# Substitutions in a nanobody directed at a DnaK suppressor protein

Target, the DnaK suppressor protein of Nonomuraea glycinis: MTEMSPSERATIHELLDADRKQTTARVAMLRSDLDEITSSSALTGADDEHDPEGSSTAFERAHAQSLLDQALNHLGELDEAVERLRDGSYGICVKCGNRIPVERLLILPAARTCVLCAPRRR

Starting binder, a 116-residue nanobody (VHH): QVQLQESGGGLVQPGGSLRLSCAASGDISDIQLMGWYRQSPGKQRELVATIRVDGITAHVYSVKGRFTISRENAKNAWYLQMNSLKPEDTGVYYCHAFSQDLGPSWGQGTQVTVSS

Modelled complex:
Amino acid sequence: MTEMSPSERATIHELLDADRKQTTARVAMLRSDLDEITSSSALTGADDEHDPEGSSTAFERAHAQSLLDQALNHLGELDEAVERLRDGSYGICVKCGNRIPVERLLILPAARTCVLCAPRRR
Amino acid sequence: QVQLQESGGGLVQPGGSLRLSCAASGDISDIQLMGWYRQSPGKQRELVATIRVDGITAHVYSVKGRFTISRENAKNAWYLQMNSLKPEDTGVYYCHAFSQDLGPSWGQGTQVTVSS
Repeated sequence: MTEMSPSERATIHELLDADRKQTTARVAMLRSDLDEITSSSALTGADDEHDPEGSSTAFERAHAQSLLDQALNHLGELDEAVERLRDGSYGICVKCGNRIPVERLLILPAARTCVLCAPRRR
Repeated sequence: QVQLQESGGGLVQPGGSLRLSCAASGDISDIQLMGWYRQSPGKQRELVATIRVDGITAHVYSVKGRFTISRENAKNAWYLQMNSLKPEDTGVYYCHAFSQDLGPSWGQGTQVTVSS
């Protein structure tokens, strides 16, 4: 029934901006890590009749790439949440239509669902 | 159960400073959000500032630059430093904690009065 107050909206926007700044810094760090792995491999000049990196290096690169993909996806979610603030749809669970409790939004400002409707991990 | 105890309220002149403290005890291991709310005479309780377990803070616009929330994990405590106080900051200040398992917890409140 009660819509989000202007003060609450401004607070949520500030949290989204903070999360975005933090996530952007993490993206930059992960890109730098991947560039260092690439530069190291190029400098060693390993020629390959067999896999020269071994499974450890390949695992480290794949792990860093996975973290980068997750961070980039999170940036998209944050941008979408800002749009929901602008168009007035923010804070409503997309599955059940109930208002998401403000405490959940203060913790996870990009959330689209209440706790009960949140997806299970697969 | 989480128990919260505020301290540090009082009477202060405009432009003055106060530091509020909140001490938490009980089932505190799952607290995800800590904060401060206030209630002015004749109004509903409203958010002032929050701090998440990852250290991210937020302050409502009316107190930005004047109030700072912080926490001290070793003491299970969080604080509100209030500078440049104005008469409109007058009210009862409540510390607040939230965990998904226990929901919100509130202190009993501490009075802050800003008056000449």

The site combined a helical stretch near the target's N-terminus with a second patch around target E103, L106 and I107. The nanobody's CDR1 and CDR3 lay against this second patch, its framework met the N-terminal stretch, and CDR2 reached both. Residues are numbered sequentially along each chain, without an antibody numbering scheme.

All structures and binding outcomes described here were computed, and none was measured experimentally. Each variant was made from the baseline, meaning the best design up to that point, and compared with it.

## 1. P104->K

Binder P104, in CDR3, only grazed target E103. With lysine in its place, predicted binding was essentially unchanged, and the starting design remained the baseline.

K104 packed against E103 and formed a salt bridge with it. Binder H96 also came to rest on E103 and binder Q100 hydrogen-bonded to target R104, while binder R52 stopped packing on target I107. The new ion pair brought no net benefit, perhaps because water competes well for a flexible lysine.

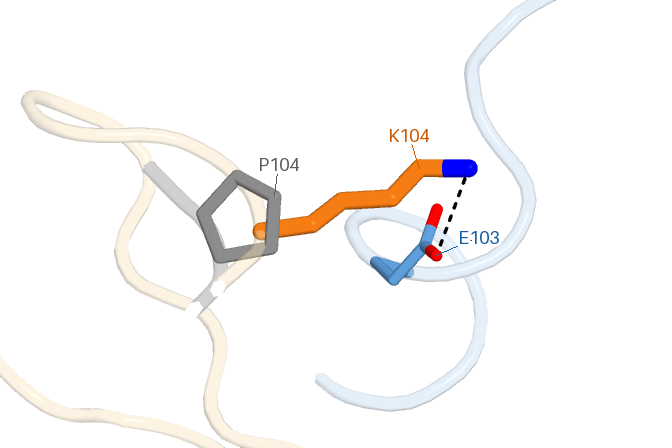
P104->K beside target E103, with the old side chain in gray, the new one in orange and target residues in blue. Each close-up shows one of several predicted models, with close polar atoms joined by dashes; the text follows the consensus of the predictions, so the two can differ.

## 2. L33->A

Binder L33, in CDR1, packed against target L106 and I107. Shortening it to alanine gave a variant predicted to bind more weakly, which was set aside.

No reliable binding geometry emerged. A methyl group probably could not cover the hydrophobic surface that leucine had reached.

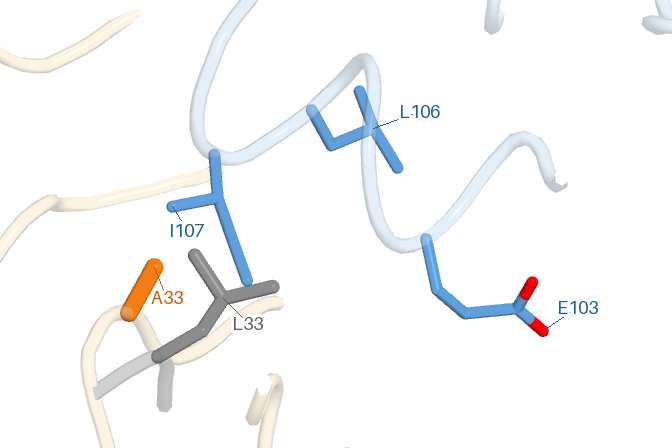
L33->A with target E103, L106 and I107.

## 3. L33->I

Isoleucine, an isomer of leucine, was next placed at the same contact with target L106 and I107. The prediction was for weaker binding, so L33 stayed.

The complex could not be modelled with confidence. Isoleucine is similarly hydrophobic but branches closer to the backbone, which suggests that shape mattered here as well as nonpolar character.

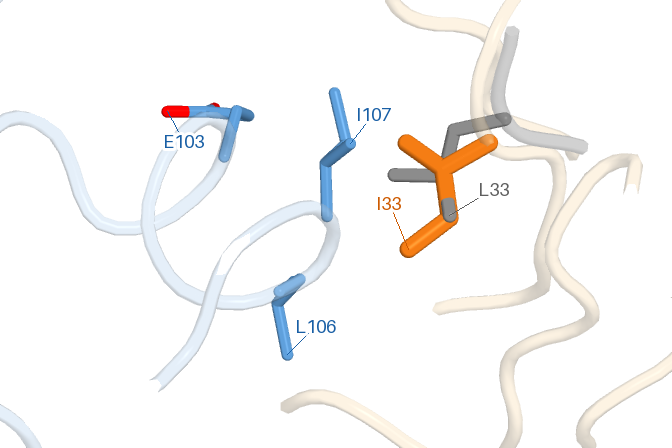
L33->I with target E103, L106 and I107.

## 4. L33->D

This substitution exchanged the leucine on target L106 and I107 for a short acidic side chain. The variant was predicted to bind much more weakly and was dropped.

Its placement on the target was uncertain. A carboxylate is costly to strip of water against nonpolar residues, and nearby target E103 may also have repelled it.

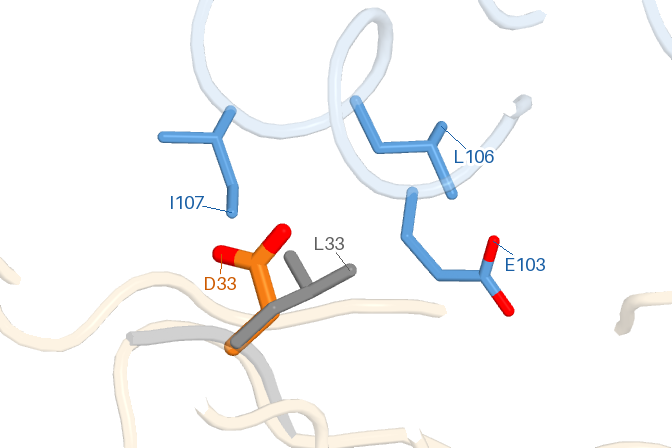
L33->D, laid onto the earlier design's pose, with target E103, L106 and I107.

## 5. L33->R

Arginine brought a long, positively charged side chain to the leucine's place against target L106 and I107. Much weaker binding was predicted, and the baseline stood.

No dependable arrangement was found. Charges of both signs had fared worse than either nonpolar replacement, consistent with a snug hydrophobic contact that suited leucine best among the residues tried.

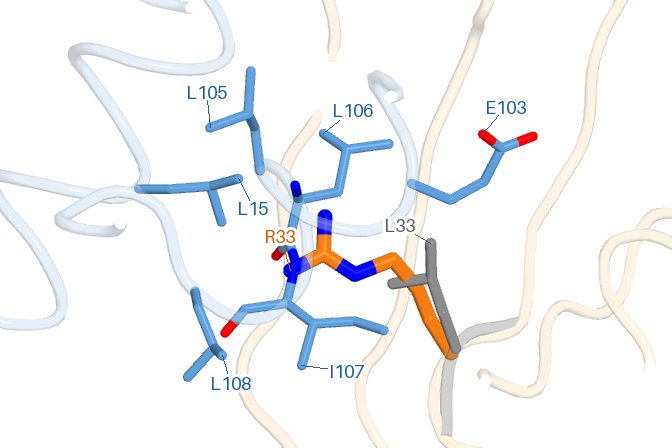
L33->R, laid onto the earlier design's pose, among target L15, E103, L105, L106, I107 and L108.

## 6. Q32->Y

Binder Q32, in CDR1, packed on target I107. The tyrosine variant was predicted to bind more weakly than the baseline and was not kept.

Y32 made only marginal contact with I107. Binder R52 lost its packing on I107 and its salt bridge to target D19, and binder D54 no longer sat near the like charge of D19. Framework Y37 gained a hydrogen bond to target E8. These scattered changes suggest that the ring shifted the binder's seating.

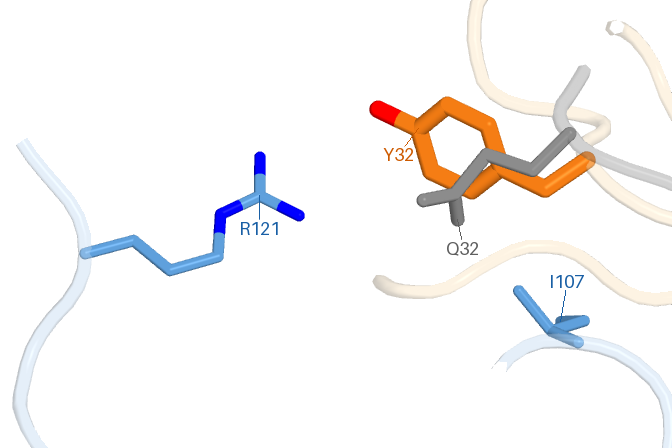
Q32->Y with target I107 and R121.

## 7. F98->R

Binder F98, in CDR3, lay against target E103 and I107. Replacing it with arginine led to a prediction of much weaker binding, and the substitution was discarded.

The variant had no well-defined position on the target. Although arginine could in principle pair with E103, it probably replaced the ring's packing poorly and brought positive charge near target R104.

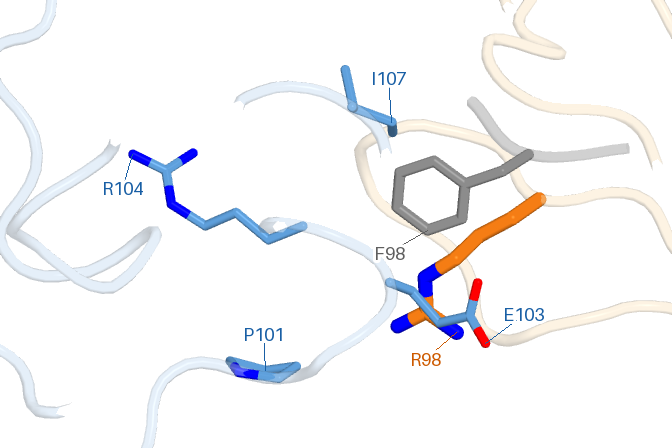
F98->R with target P101, E103, R104 and I107.

## 8. F98->Y

Tyrosine added a hydroxyl to the same ring on target E103 and I107. This variant was predicted to bind more tightly and became the baseline.

Y98 retained the packing on both residues. Elsewhere, target D19 lost both its salt bridge with binder R52 and its unfavorable proximity to binder D54. Those changes had also occurred in variant 6, so the contacts did not readily explain the gain. A ring with a polar tip may simply have suited a surface of mixed charged and nonpolar character.

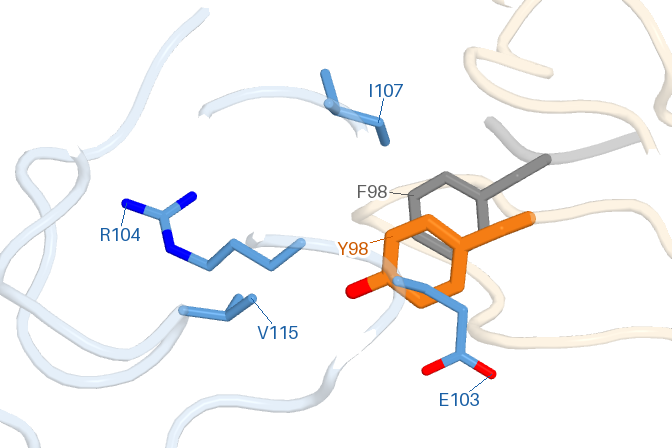
F98->Y with target E103, R104, I107 and V115.

## 9. T50->E

Binder T50, in CDR2, lightly brushed target L106. With glutamate there, the nanobody was predicted to bind far more weakly, and threonine was retained.

No trustworthy model of the complex resulted. The position probably lacked room for a longer, charged side chain beside L106, even though the original contact was small.

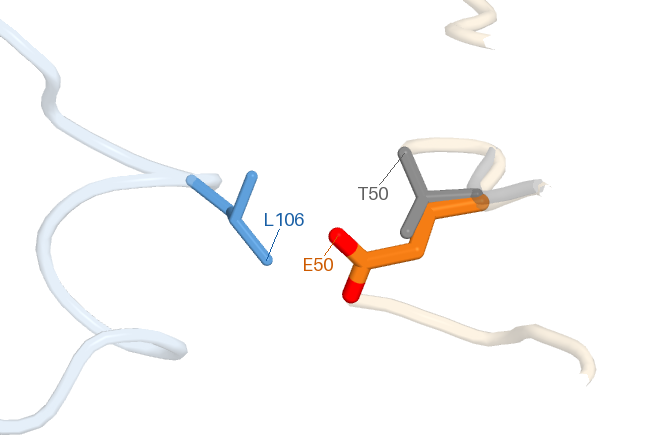
T50->E, laid onto the earlier design's pose, beside target L106.

## 10. Q100->D

Binder Q100, in CDR3, packed on target V115. The aspartate variant was predicted to bind more tightly, and it was carried forward with Y98 as the new baseline.

D100 kept the contact with V115 and added a salt bridge to target R104. The gain plausibly came from a short side chain placing a complementary charge by the arginine without giving up packing.

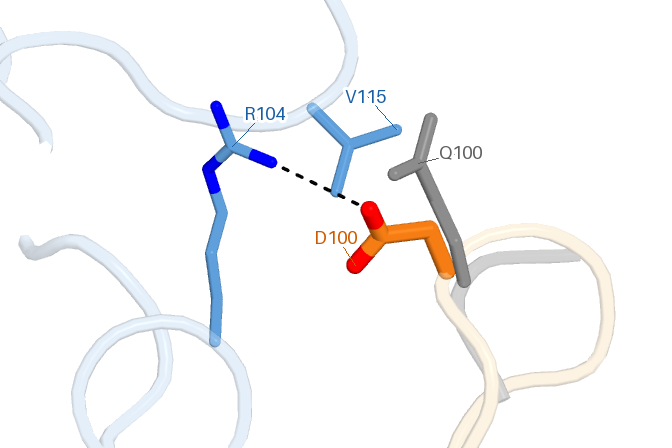
Q100->D with target R104 and V115.

## 11. D100->Y and P104->L

Two CDR3 residues changed together: D100, which paired with target R104 and packed on V115, and P104, which skimmed target E103. Predicted binding was much weaker, and neither substitution was adopted.

The binder could not be placed reliably. Tyrosine could not supply the salt bridge, and leucine may have altered the loop, but their effects could not be separated.

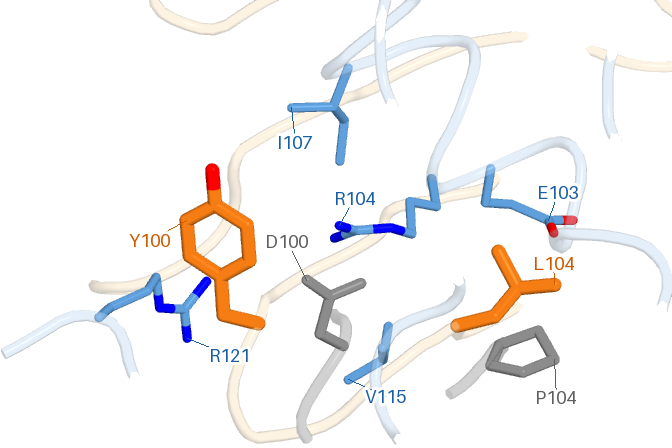
D100->Y and P104->L with target E103, R104, I107, V115 and R121.

## 12. H96->W and Y98->F

In the baseline, CDR3 residue H96 packed on target E103 and hydrogen-bonded to it, while Y98 rested on E103 and I107. The double variant was predicted to bind much more weakly and was rejected.

Its binding geometry was unresolved. Phenylalanine had been accommodated at position 98 in the starting design, so crowding by tryptophan was a plausible contributor. That substitution was not tested alone, however, and the pair also undid an earlier gain.

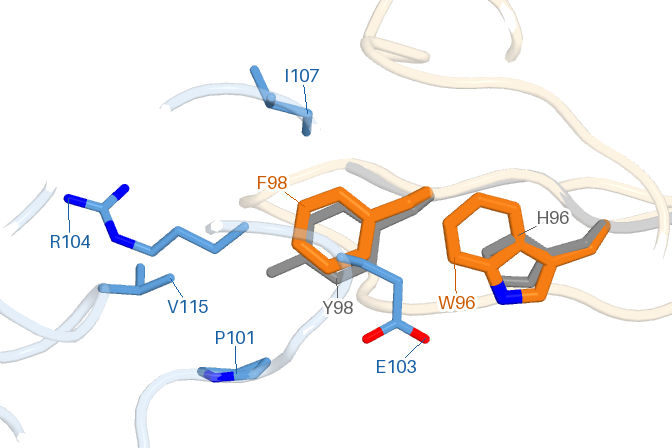
H96->W and Y98->F, laid onto the earlier design's pose, with target P101, E103, R104, I107 and V115.

## 13. Q32->V and R52->Y

Binder Q32 and the CDR2 residue R52 both packed on target I107, and R52 also hydrogen-bonded to its backbone. Changing both gave much weaker predicted binding, leaving the baseline in place.

No convincing complex was obtained. A branched valine and a rigid ring may have fitted poorly around I107, though either substitution could have been responsible.

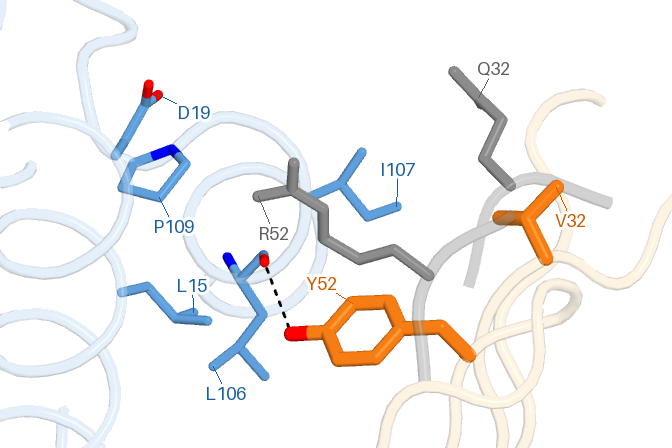
Q32->V and R52->Y with target L15, D19, L106, I107 and P109.

## 14. Q32->F and Y98->V

Here the binder's Q32, on target I107, became aromatic, while Y98, on target E103 and I107, lost its ring. The combination was predicted to bind far more weakly and went no further.

The binder's orientation remained uncertain. The result agreed with earlier signs that a ring was favored at position 98 and disfavored at position 32, without isolating either effect.

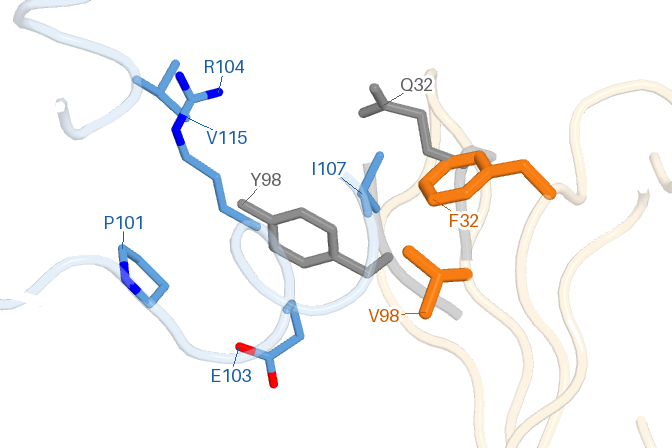
Q32->F and Y98->V with target P101, E103, R104, I107 and V115.

## 15. Q32->Y

Tyrosine again replaced the glutamine on target I107, now in a binder carrying Y98 and D100. The variant was predicted to bind more weakly, and Q32 was kept.

This time Y32 did pack on I107, and binder Y37 again gained a hydrogen bond to target E8, but the salt bridge between binder D100 and target R104 disappeared. In both backgrounds, the bulky ring appeared to disturb contacts elsewhere.

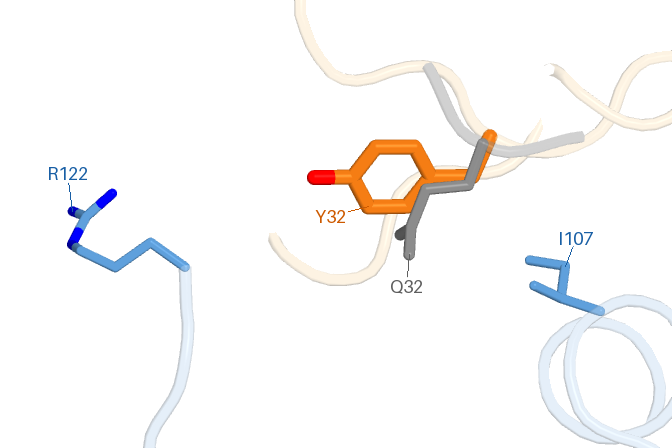
Q32->Y with target I107 and R122.

## 16. D30->T

Binder D30, in CDR1, had no persistent contact with the target. The threonine variant was predicted to bind about as tightly as the baseline, which was retained.

T30 likewise made no steady contact, which probably explained the tolerance. Framework L47 lost its packing on target T11 at no evident cost.

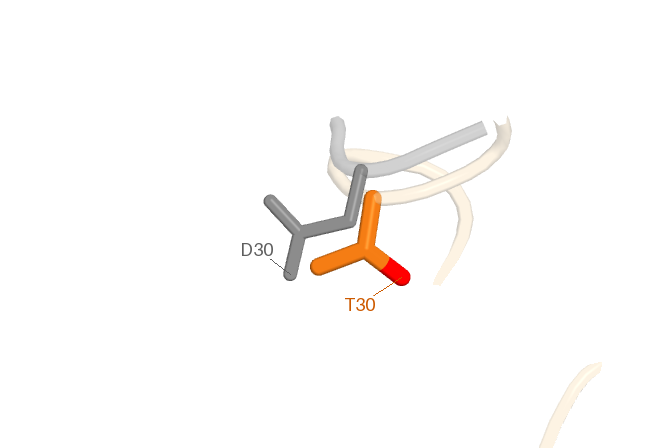
D30->T, with no target residue close enough to be drawn.

## 17. R52->T and L102->E

Binder R52 packed on target I107 and hydrogen-bonded to its backbone, whereas L102, in CDR3, made no lasting target contact. Together, the substitutions were predicted to tighten binding, and both were kept.

T52 only grazed target L106 and I107, and E102 made no steady contact, so direct interactions did not account for the gain. A smaller residue at position 52 may have eased the fit, or glutamate may have suited an exposed loop position. Neither could be credited alone, but the arginine's hydrogen bond was evidently dispensable in this combination.

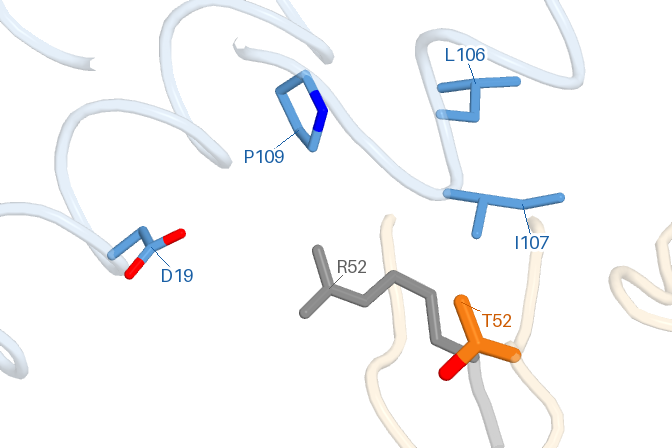
R52->T, from the variant that also carried L102->E, with target D19, L106, I107 and P109.

## Final design and preferences of the site

The best design overall: QVQLQESGGGLVQPGGSLRLSCAASGDISDIQLMGWYRQSPGKQRELVATITVDGITAHVYSVKGRFTISRENAKNAWYLQMNSLKPEDTGVYYCHAYSDDEGPSWGQGTQVTVSS

It carried R52->T, F98->Y, Q100->D and L102->E and was predicted to bind much more tightly than the starting nanobody. Its interface was modelled with moderate confidence.

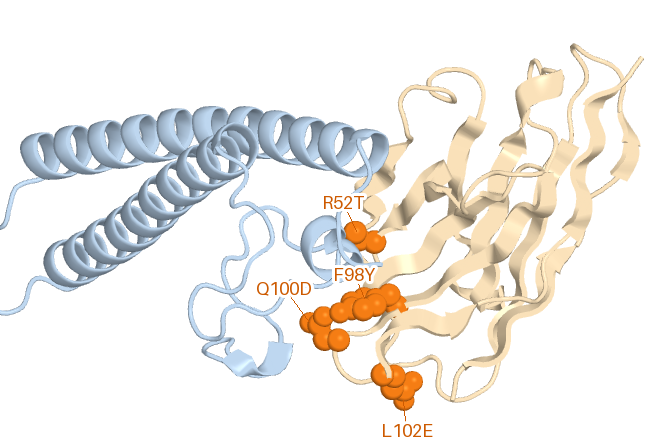
The final complex, with the target in pale blue, the binder in pale orange and side chains differing from the start as orange spheres.

In this model, binder Q32, L33 and Y98 converged on target I107. L33 also covered target E103 and L106, and Y98 lay on target E103 and R104. Binder H96 hydrogen-bonded to E103, and binder D100 paired with R104 while packing on V115. Along the target's N-terminal stretch, binder V60, L47 and A58 rested on S7, E8 and L15, respectively, and binder K64 formed a salt bridge with E14. The importance of these N-terminal contacts was not tested directly.

The predictions favored close packing around target L106 and I107, flanked by matched polar contacts. On the binder, that meant leucine at position 33, an aromatic ring at 98 (preferably tyrosine), aspartate at 100 and glutamine over tyrosine at 32. Histidine at 96 and the pairing of T52 with E102 were also favored, on the evidence of double substitutions only. Lysine at 104 and threonine at 30 offered no advantage. The predictions argued against shortening or reshaping L33, and most strongly against the charged residues tried at positions 33, 50 and 98, next to the target's hydrophobic patch.